Mutating a nanobody against major sperm protein

The target is major sperm protein from Spirurina, a group of nematodes, and the sequence used may cover only one domain. The site is mostly strands and loops, with charged, polar and hydrophobic side chains close together. Every structure and outcome here is a computed prediction, and none rests on binding measurements.

Target: MVLKRLGKITEERYDLKLEPVELRWSTNGGLQKVFLSNPTNVRRAIKVKCSDNHLYRVNPVYSFIEPGQVLSVDVARQNGGAKVDKMIFVTAKANKGDQNPRTLFTEGASKPMMVLPLIAT

Starting nanobody: EVQLVESGGGLVQTGDSLRLSCAASGSNVSYGIRAWFRQAPGKQRELVARVFPFGSADYADFAKVRFTISRDTAKQTVYLQMSSLRPEDTAVYYCAVRGGGDYYWGQGTQVTVSS

Predicted starting complex, target first:
Amino acid sequence: MVLKRLGKITEERYDLKLEPVELRWSTNGGLQKVFLSNPTNVRRAIKVKCSDNHLYRVNPVYSFIEPGQVLSVDVARQNGGAKVDKMIFVTAKANKGDQNPRTLFTEGASKPMMVLPLIAT
Amino acid sequence: EVQLVESGGGLVQTGDSLRLSCAASGSNVSYGIRAWFRQAPGKQRELVARVFPFGSADYADFAKVRFTISRDTAKQTVYLQMSSLRPEDTAVYYCAVRGGGDYYWGQGTQVTVSS
Repeated sequence: MVLKRLGKITEERYDLKLEPVELRWSTNGGLQKVFLSNPTNVRRAIKVKCSDNHLYRVNPVYSFIEPGQVLSVDVARQNGGAKVDKMIFVTAKANKGDQNPRTLFTEGASKPMMVLPLIAT
Repeated sequence: EVQLVESGGGLVQTGDSLRLSCAASGSNVSYGIRAWFRQAPGKQRELVARVFPFGSADYADFAKVRFTISRDTAKQTVYLQMSSLRPEDTAVYYCAVRGGGDYYWGQGTQVTVSS
């Protein structure tokens, strides 16, 4: 049985979900994963930024997140001194026809952001 | 193909607790957003709670205090712990999974709360 109409809570209340809510590291660095879930019916795109691009690498940097999709983002930290940084997920609504997520992030208009603390001790 | 089997429903009294279970079977073991919805007679199906792959949860306002969603990834099972049940909670409860696209639904389990 396929149910075509669902009672919905407003899309704004149930925006993207980031798991975990922070990443903790040793000063030796390593590789961890972060998961970004889209529980809504609105296609989204992300751009990932970091407060220290020499210390952290991320993959992917740009991506779409389809309705219902769980996206895995790899985060790698190099060996380095203890400090606190942040990873920023800039988000945008996307249309079904959009083909390149980069195009949604080329201008200076303010966009919603999600912050992931990066804590090395 | 994913199959979802709800269990744990029944007839209970106002103030009782009840734990619903939803076992998933299929090719995907650790995936998707898992959820409980409910549908009372004559009403639209509404979200109760959902749990994301790694344990974070969202709740409808009516459920925030009284209900807890959890998942056991090893058993591919999601639970809804319901406490302080009220007659207004009477509904068919459906578990669901979404890994992209629309939800896949179980058949539902009836919860009836008497005065």

Numbering runs sequentially along each chain and follows no antibody scheme. Mutations are always in the binder, and each variant is built on and compared with the best design so far, the parent.

The first variant combines F52L and R98Q. F52, in CDR2, lies against target K17, S37 and P39. R98, in CDR3, hydrogen-bonds to target N41 and the P39 backbone and touches P67 and G68. With these mutations in place, predicted engagement is far worse than the parent's. No reliable binding arrangement emerges. Shrinking both side chains may remove too much support, but their effects can't be separated.

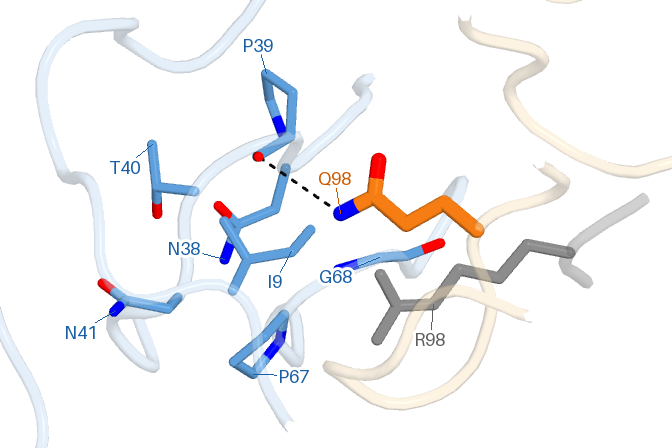
R98Q near target P39, T40 and N41, with the old side chain gray, the new one orange and target residues blue. Each close-up shows one of several predicted models, with close polar atoms joined by dashes; the discussion ignores those that don't recur across predictions.

Next come F54L and G101A. F54 rests on target E19 and F35 and makes a backbone hydrogen bond to E19, while G101 bonds backbone to backbone with target P67. The complex is predicted to be far tighter, and this variant becomes the parent. L54 keeps the old contacts, A101 only grazes the target, and the binder repositions, losing the bond from G100 to target G68 while W105 reaches target K4. Leucine may fit more comfortably beside F35, though either mutation could be responsible.

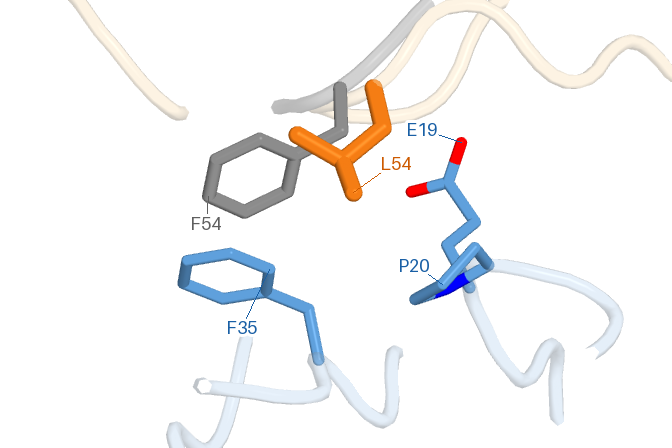
F54L beside target E19, P20 and F35.

F52L is now paired with R98K. F52 still covers target K17, S37 and P39, and R98 bonds to target N41 and the backbone of P39 and T40. Following these mutations, modelled binding is much weaker. The binder shifts, L52 trades P39 for E19, and K98 keeps the N41 bond without the backbone ones. Lysine preserves the charge but probably can't reproduce arginine's spread of hydrogen-bond donors, and losing the ring may also cost something.

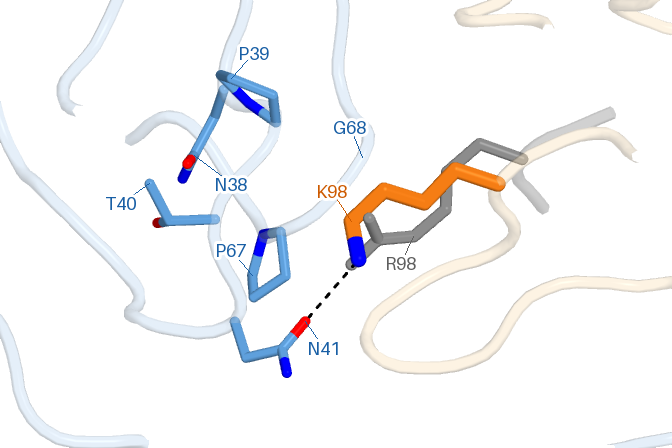
R98K facing target P39, T40 and N41.

L54M and G100Q change the leucine against target E19 and F35 and a glycine that skims target P67 and G68. Relative to the parent, the result is predicted to be about an equivalent binder, and the parent stays. M54 keeps leucine's contacts and adds target P20, Q100 hardly reaches the target, and framework F37 and W105 leave target I9. A flexible hydrophobic chain seems an acceptable substitute at 54.

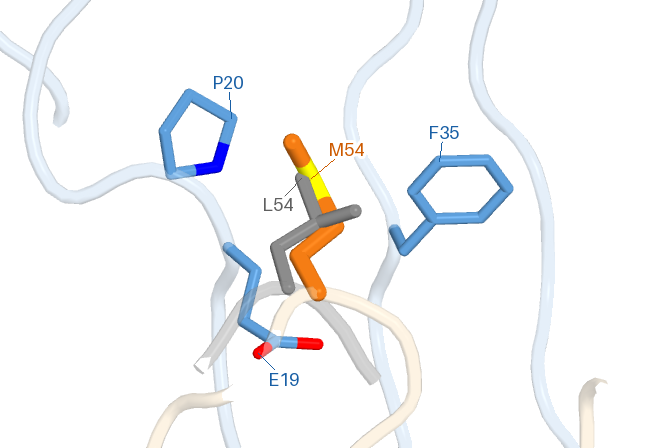
L54M next to target E19, P20 and F35.

F52Y and Y59W alter the ring over target K17, S37 and P39 and a tyrosine that only brushes target R13. With both in place, the target is expected to be engaged about as well as before, so neither is kept. Y52 preserves phenylalanine's contacts, and W59 makes no lasting ones. Tyrosine presumably works because it offers the same flat ring.

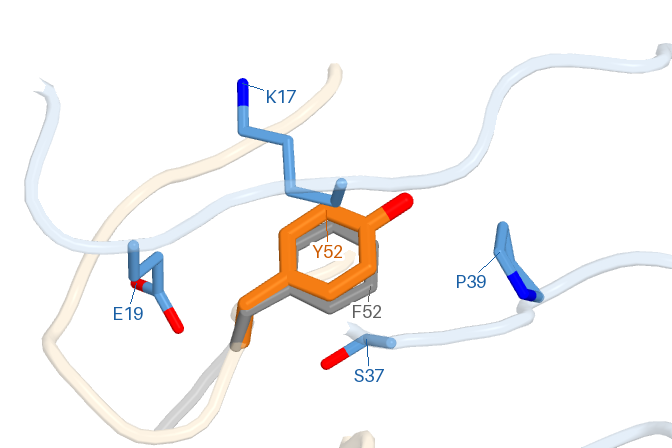
F52Y with target K17, S37 and P39.

L54W and S56T both concern target E19. L54 contacts it and F35, while S56 hydrogen-bonds to it through backbone and side chain and also touches target K17. This complex is predicted to be far less tight, and the model finds no dependable placement for the binder. Tryptophan's bulk or threonine's extra methyl could crowd the loop where it meets E19.

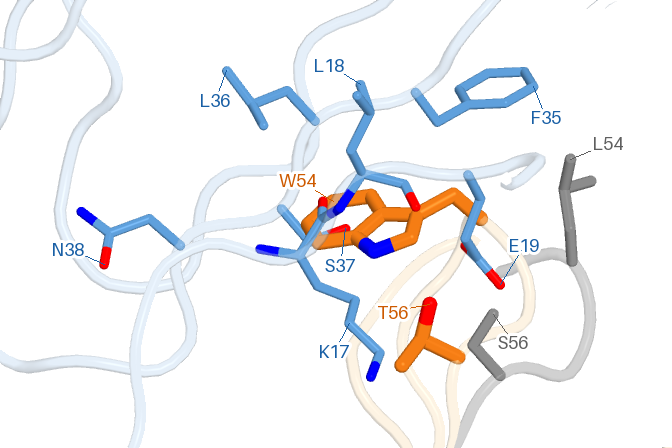
L54W and S56T overlaid on the parent's pose, near target K17, E19 and F35.

P53H and G100W replace a proline resting on target V70 and the glycine at the edge of target P67 and G68. After these mutations, computed binding is weaker. H53 adds target F35 and a backbone bond to E19, while W100 finds little to touch. The binder also moves, and its framework loses target K4 and I9, which may outweigh the local gain.

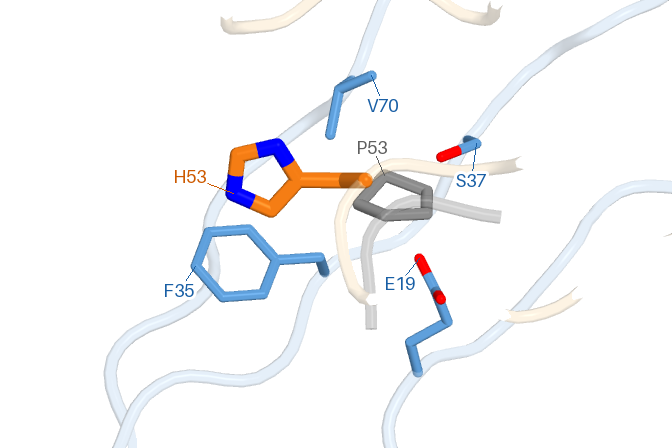
P53H among target E19, F35 and V70.

The next variant carries G32A and D58N. G32, in CDR1, has no consistent target contact, and D58 forms a salt bridge with target K17. The pair makes a better predicted binder and is carried forward. A32 still stays clear of the target, and N58 gives up the salt bridge to lie against target Y14. Binder Y31 now meets target F35, and I33 meets V70. Alanine may steady CDR1, although that isn't isolated, and the salt bridge appears dispensable.

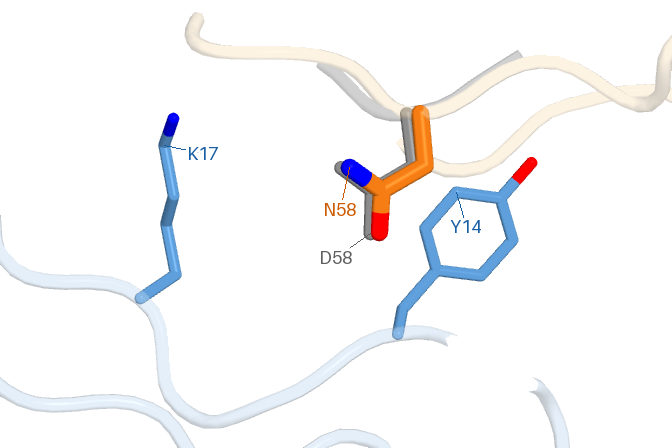
D58N beside target Y14 and K17.

Y31I and R98L exchange the tyrosine on target F35 and the arginine bonded to target P39, T40 and N41. With them in place, modelled engagement is worse. I31 leaves F35 and only grazes V70. L98 touches P39 and G68, but a hydrocarbon side chain can't donate hydrogen bonds. Either loss could explain the decline.

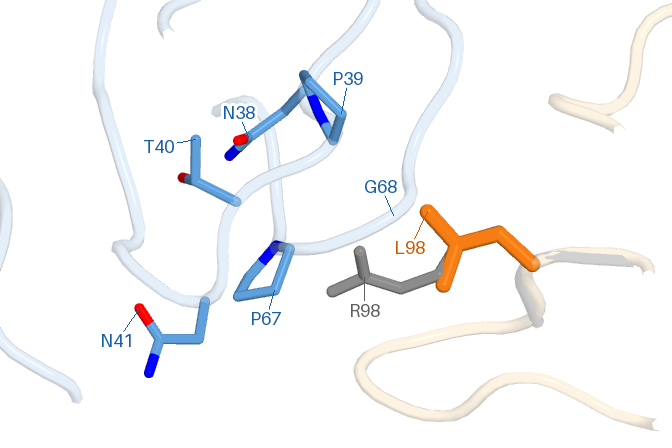
R98L facing target P39, N41 and G68.

F52W and L54I change the residues that cover target K17, S37 and P39 on one side and E19 and F35 on the other. The complex is predicted to be much looser, with no convincing binding geometry. The larger ring may not fit, or isoleucine's branch near the backbone may disturb the loop.

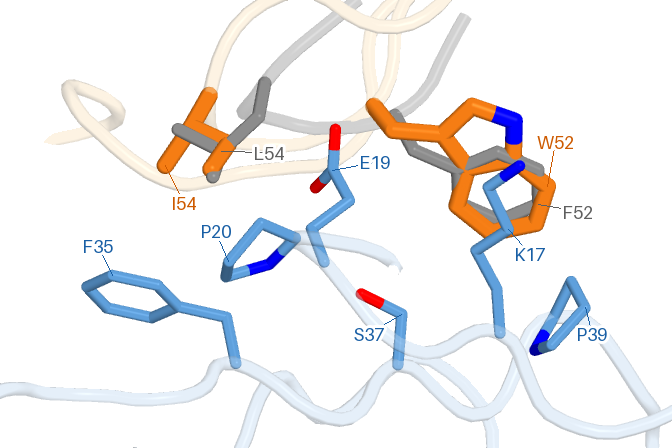
F52W and L54I near target K17, E19, F35 and P39.

Y31F and F52D involve the rings lying on target F35 and on K17, S37 and P39, respectively. Following them, the binder is expected to bind far more weakly, and its position becomes uncertain. Aspartate might look like a partner for K17, but it is short and gives up the broad nonpolar face. That seems a likelier cause than removing the hydroxyl at 31.

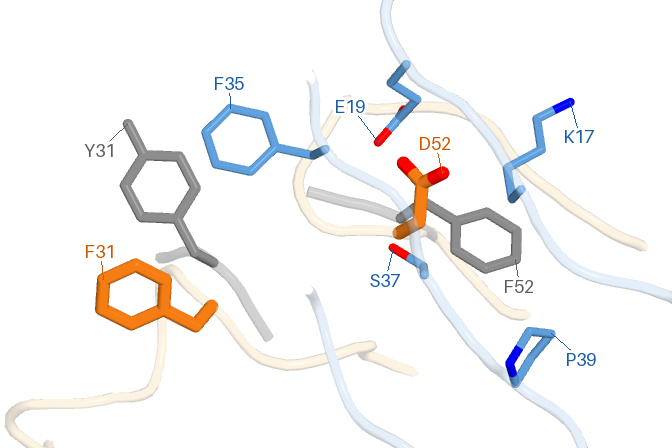
F52D and Y31F superimposed on the parent's pose, with target K17, F35 and P39.

Y31D and L54F both alter residues touching target F35, and the second restores the starting phenylalanine, which also bordered E19. Relative to the parent, this is a far poorer binder in the prediction. F54 keeps leucine's contacts, but D31 leaves F35, and binder I33 loses target S37 and V70. A carboxylate probably suits this hydrophobic patch badly, and the reversal may also undo some of the earlier gain.

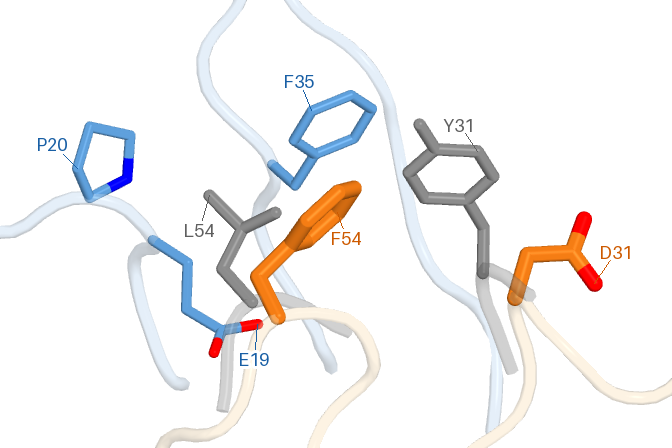
L54F and Y31D around target E19, P20 and F35.

G55Y and N58L replace a glycine whose backbone bonds to target E19 and the asparagine against target Y14. With these in place, predicted engagement is worse. Y55 keeps the E19 bond, touches target P20 and bonds to the V21 backbone, while L58 stays on Y14. The contacts don't explain the drop. The binder does shift, perhaps because the loop needs glycine's backbone freedom.

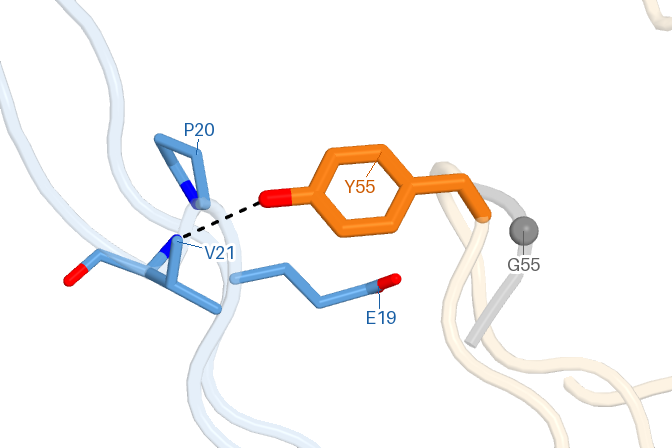
G55Y alongside target E19, P20 and V21.

R50L and P53V change an arginine touching target P39 and the proline on target V70. The modelled complex is tighter, and the variant becomes the parent. L50 lies against target Y14, while V53 keeps V70 and adds F35 and a backbone bond to E19. Binder N58 now hydrogen-bonds to target K17, and R45 and Y104 reach target L6 and L3. Replacing proline frees a backbone NH, but histidine made the same contacts in a variant that fared worse, so valine's compact shape or the change at 50 may be what matters.

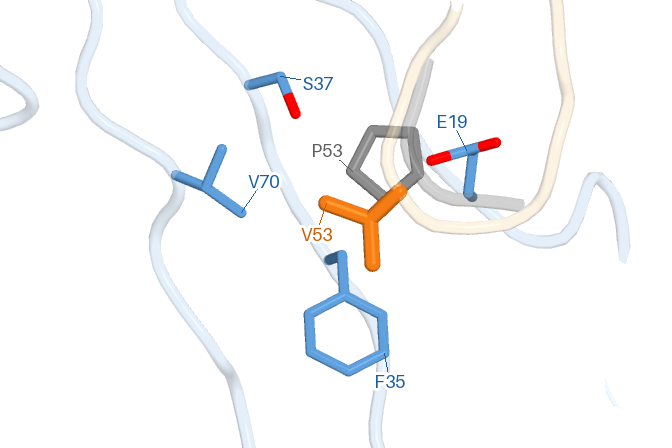
P53V among target E19, F35 and V70.

Y31S and F52E put polar side chains where rings contact target F35 and the K17, S37 and P39 surface. Following these mutations, predicted binding is far weaker, and no trustworthy complex forms in the model. Glutamate reaches farther than aspartate, but it probably can't replace a ring either, and serine offers F35 little.

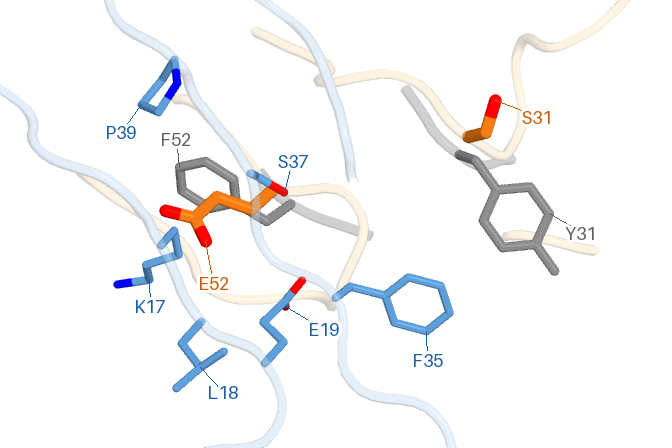
F52E and Y31S laid over the parent's pose, near target K17, F35 and P39.

F52Q and G100W replace the same ring at 52 and the glycine skimming target P67 and G68. They make a much poorer predicted binder, again without a settled placement. G100W was compatible with a defined complex on an earlier parent, so glutamine is the stronger suspect. If so, the trouble at 52 goes beyond negative charge.

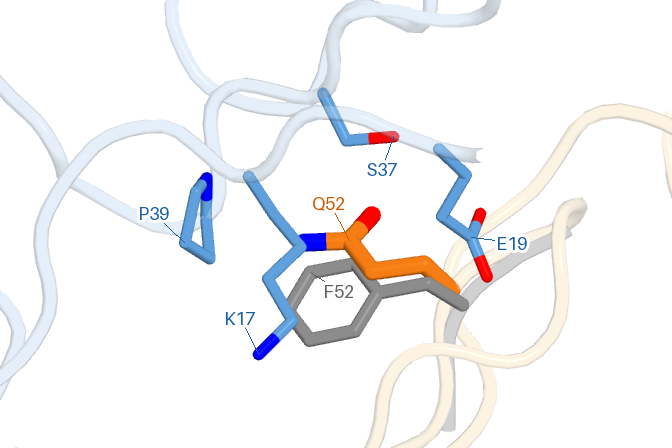
F52Q overlaid on the parent's pose, with target K17, S37 and P39.

Y31F returns alongside A101L. Y31 rests on target F35, and A101 only brushes target K8, N41 and P67. Computed engagement is about as good as the parent's, and the parent stays. F31 holds on to F35, suggesting that the hydroxyl is optional. L101 settles against N41 and P67, but contacts with target L3 and L6 disappear, possibly cancelling the benefit.

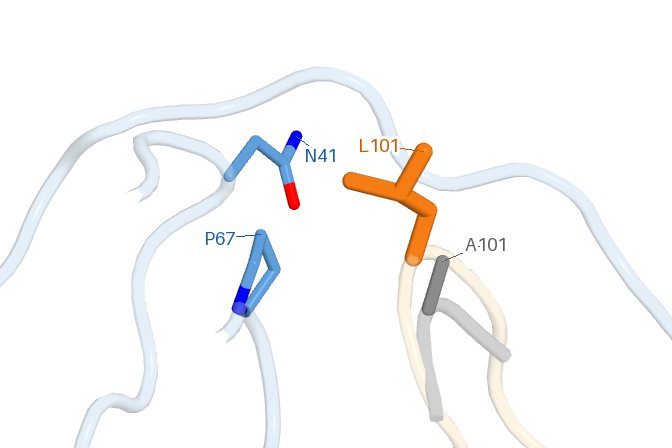
A101L beside target N41 and P67.

F52M and G100V again change the ring over target K17, S37 and P39 and the glycine near P67 and G68. The complex is predicted to be less tight. M52 keeps K17 and P39 but misses S37, V100 scarcely meets the target, and N58 loses its bond to K17. Methionine seems to replace only part of the ring's surface, though valine may contribute to the loss.

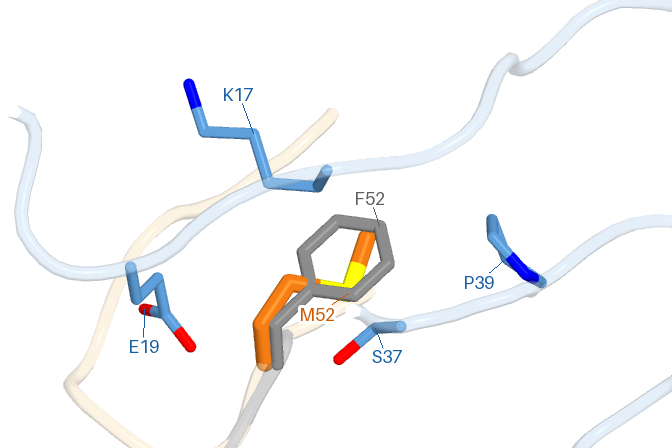
F52M with target K17, S37 and P39.

The best design overall is the R50L and P53V variant, which also carries G32A, F54L, D58N and G101A. It is predicted to bind far better than the starting nanobody, with a confidently modelled interface.

Final nanobody: EVQLVESGGGLVQTGDSLRLSCAASGSNVSYAIRAWFRQAPGKQRELVALVFVLGSANYADFAKVRFTISRDTAKQTVYLQMSSLRPEDTAVYYCAVRGGADYYWGQGTQVTVSS

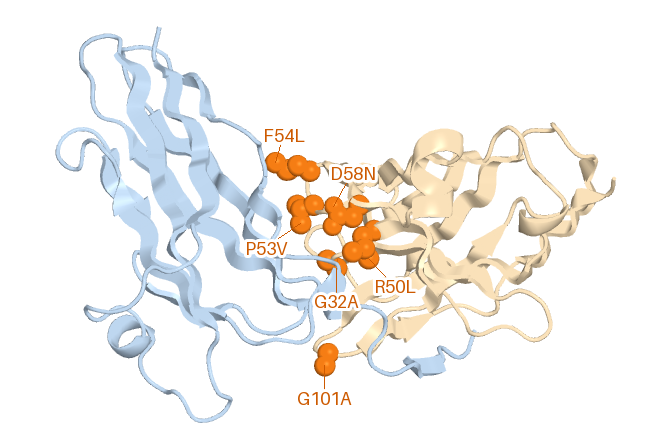
The final complex, with the target pale blue, the binder pale orange and side chains that differ from the start as orange spheres.

Since the mutations all came in pairs, the preferences at single positions are inferences. The predictions favor phenylalanine or tyrosine at binder 52, over target K17, S37 and P39. Around target F35 they favor a ring at 31, valine at 53 and leucine or methionine at 54, with the backbone from 53 to 56 bonding to target E19 and G55 and S56 left alone. Arginine is preferred at 98, where it bonds to the target's P39 to N41 loop, and L50 and N58 suit target Y14. In the final model, binder D61 and D102 also form salt bridges with target R13 and R5, and the framework lies along the target's N-terminal stretch, though these contacts were never probed directly.

The predictions argue against polar, aliphatic or oversized replacements at 52, losing the ring at 31, and shortening R98. Enlarging 100 brings no evident benefit, and extra contacts at one residue are a poor guide when the rest of the binder shifts with them.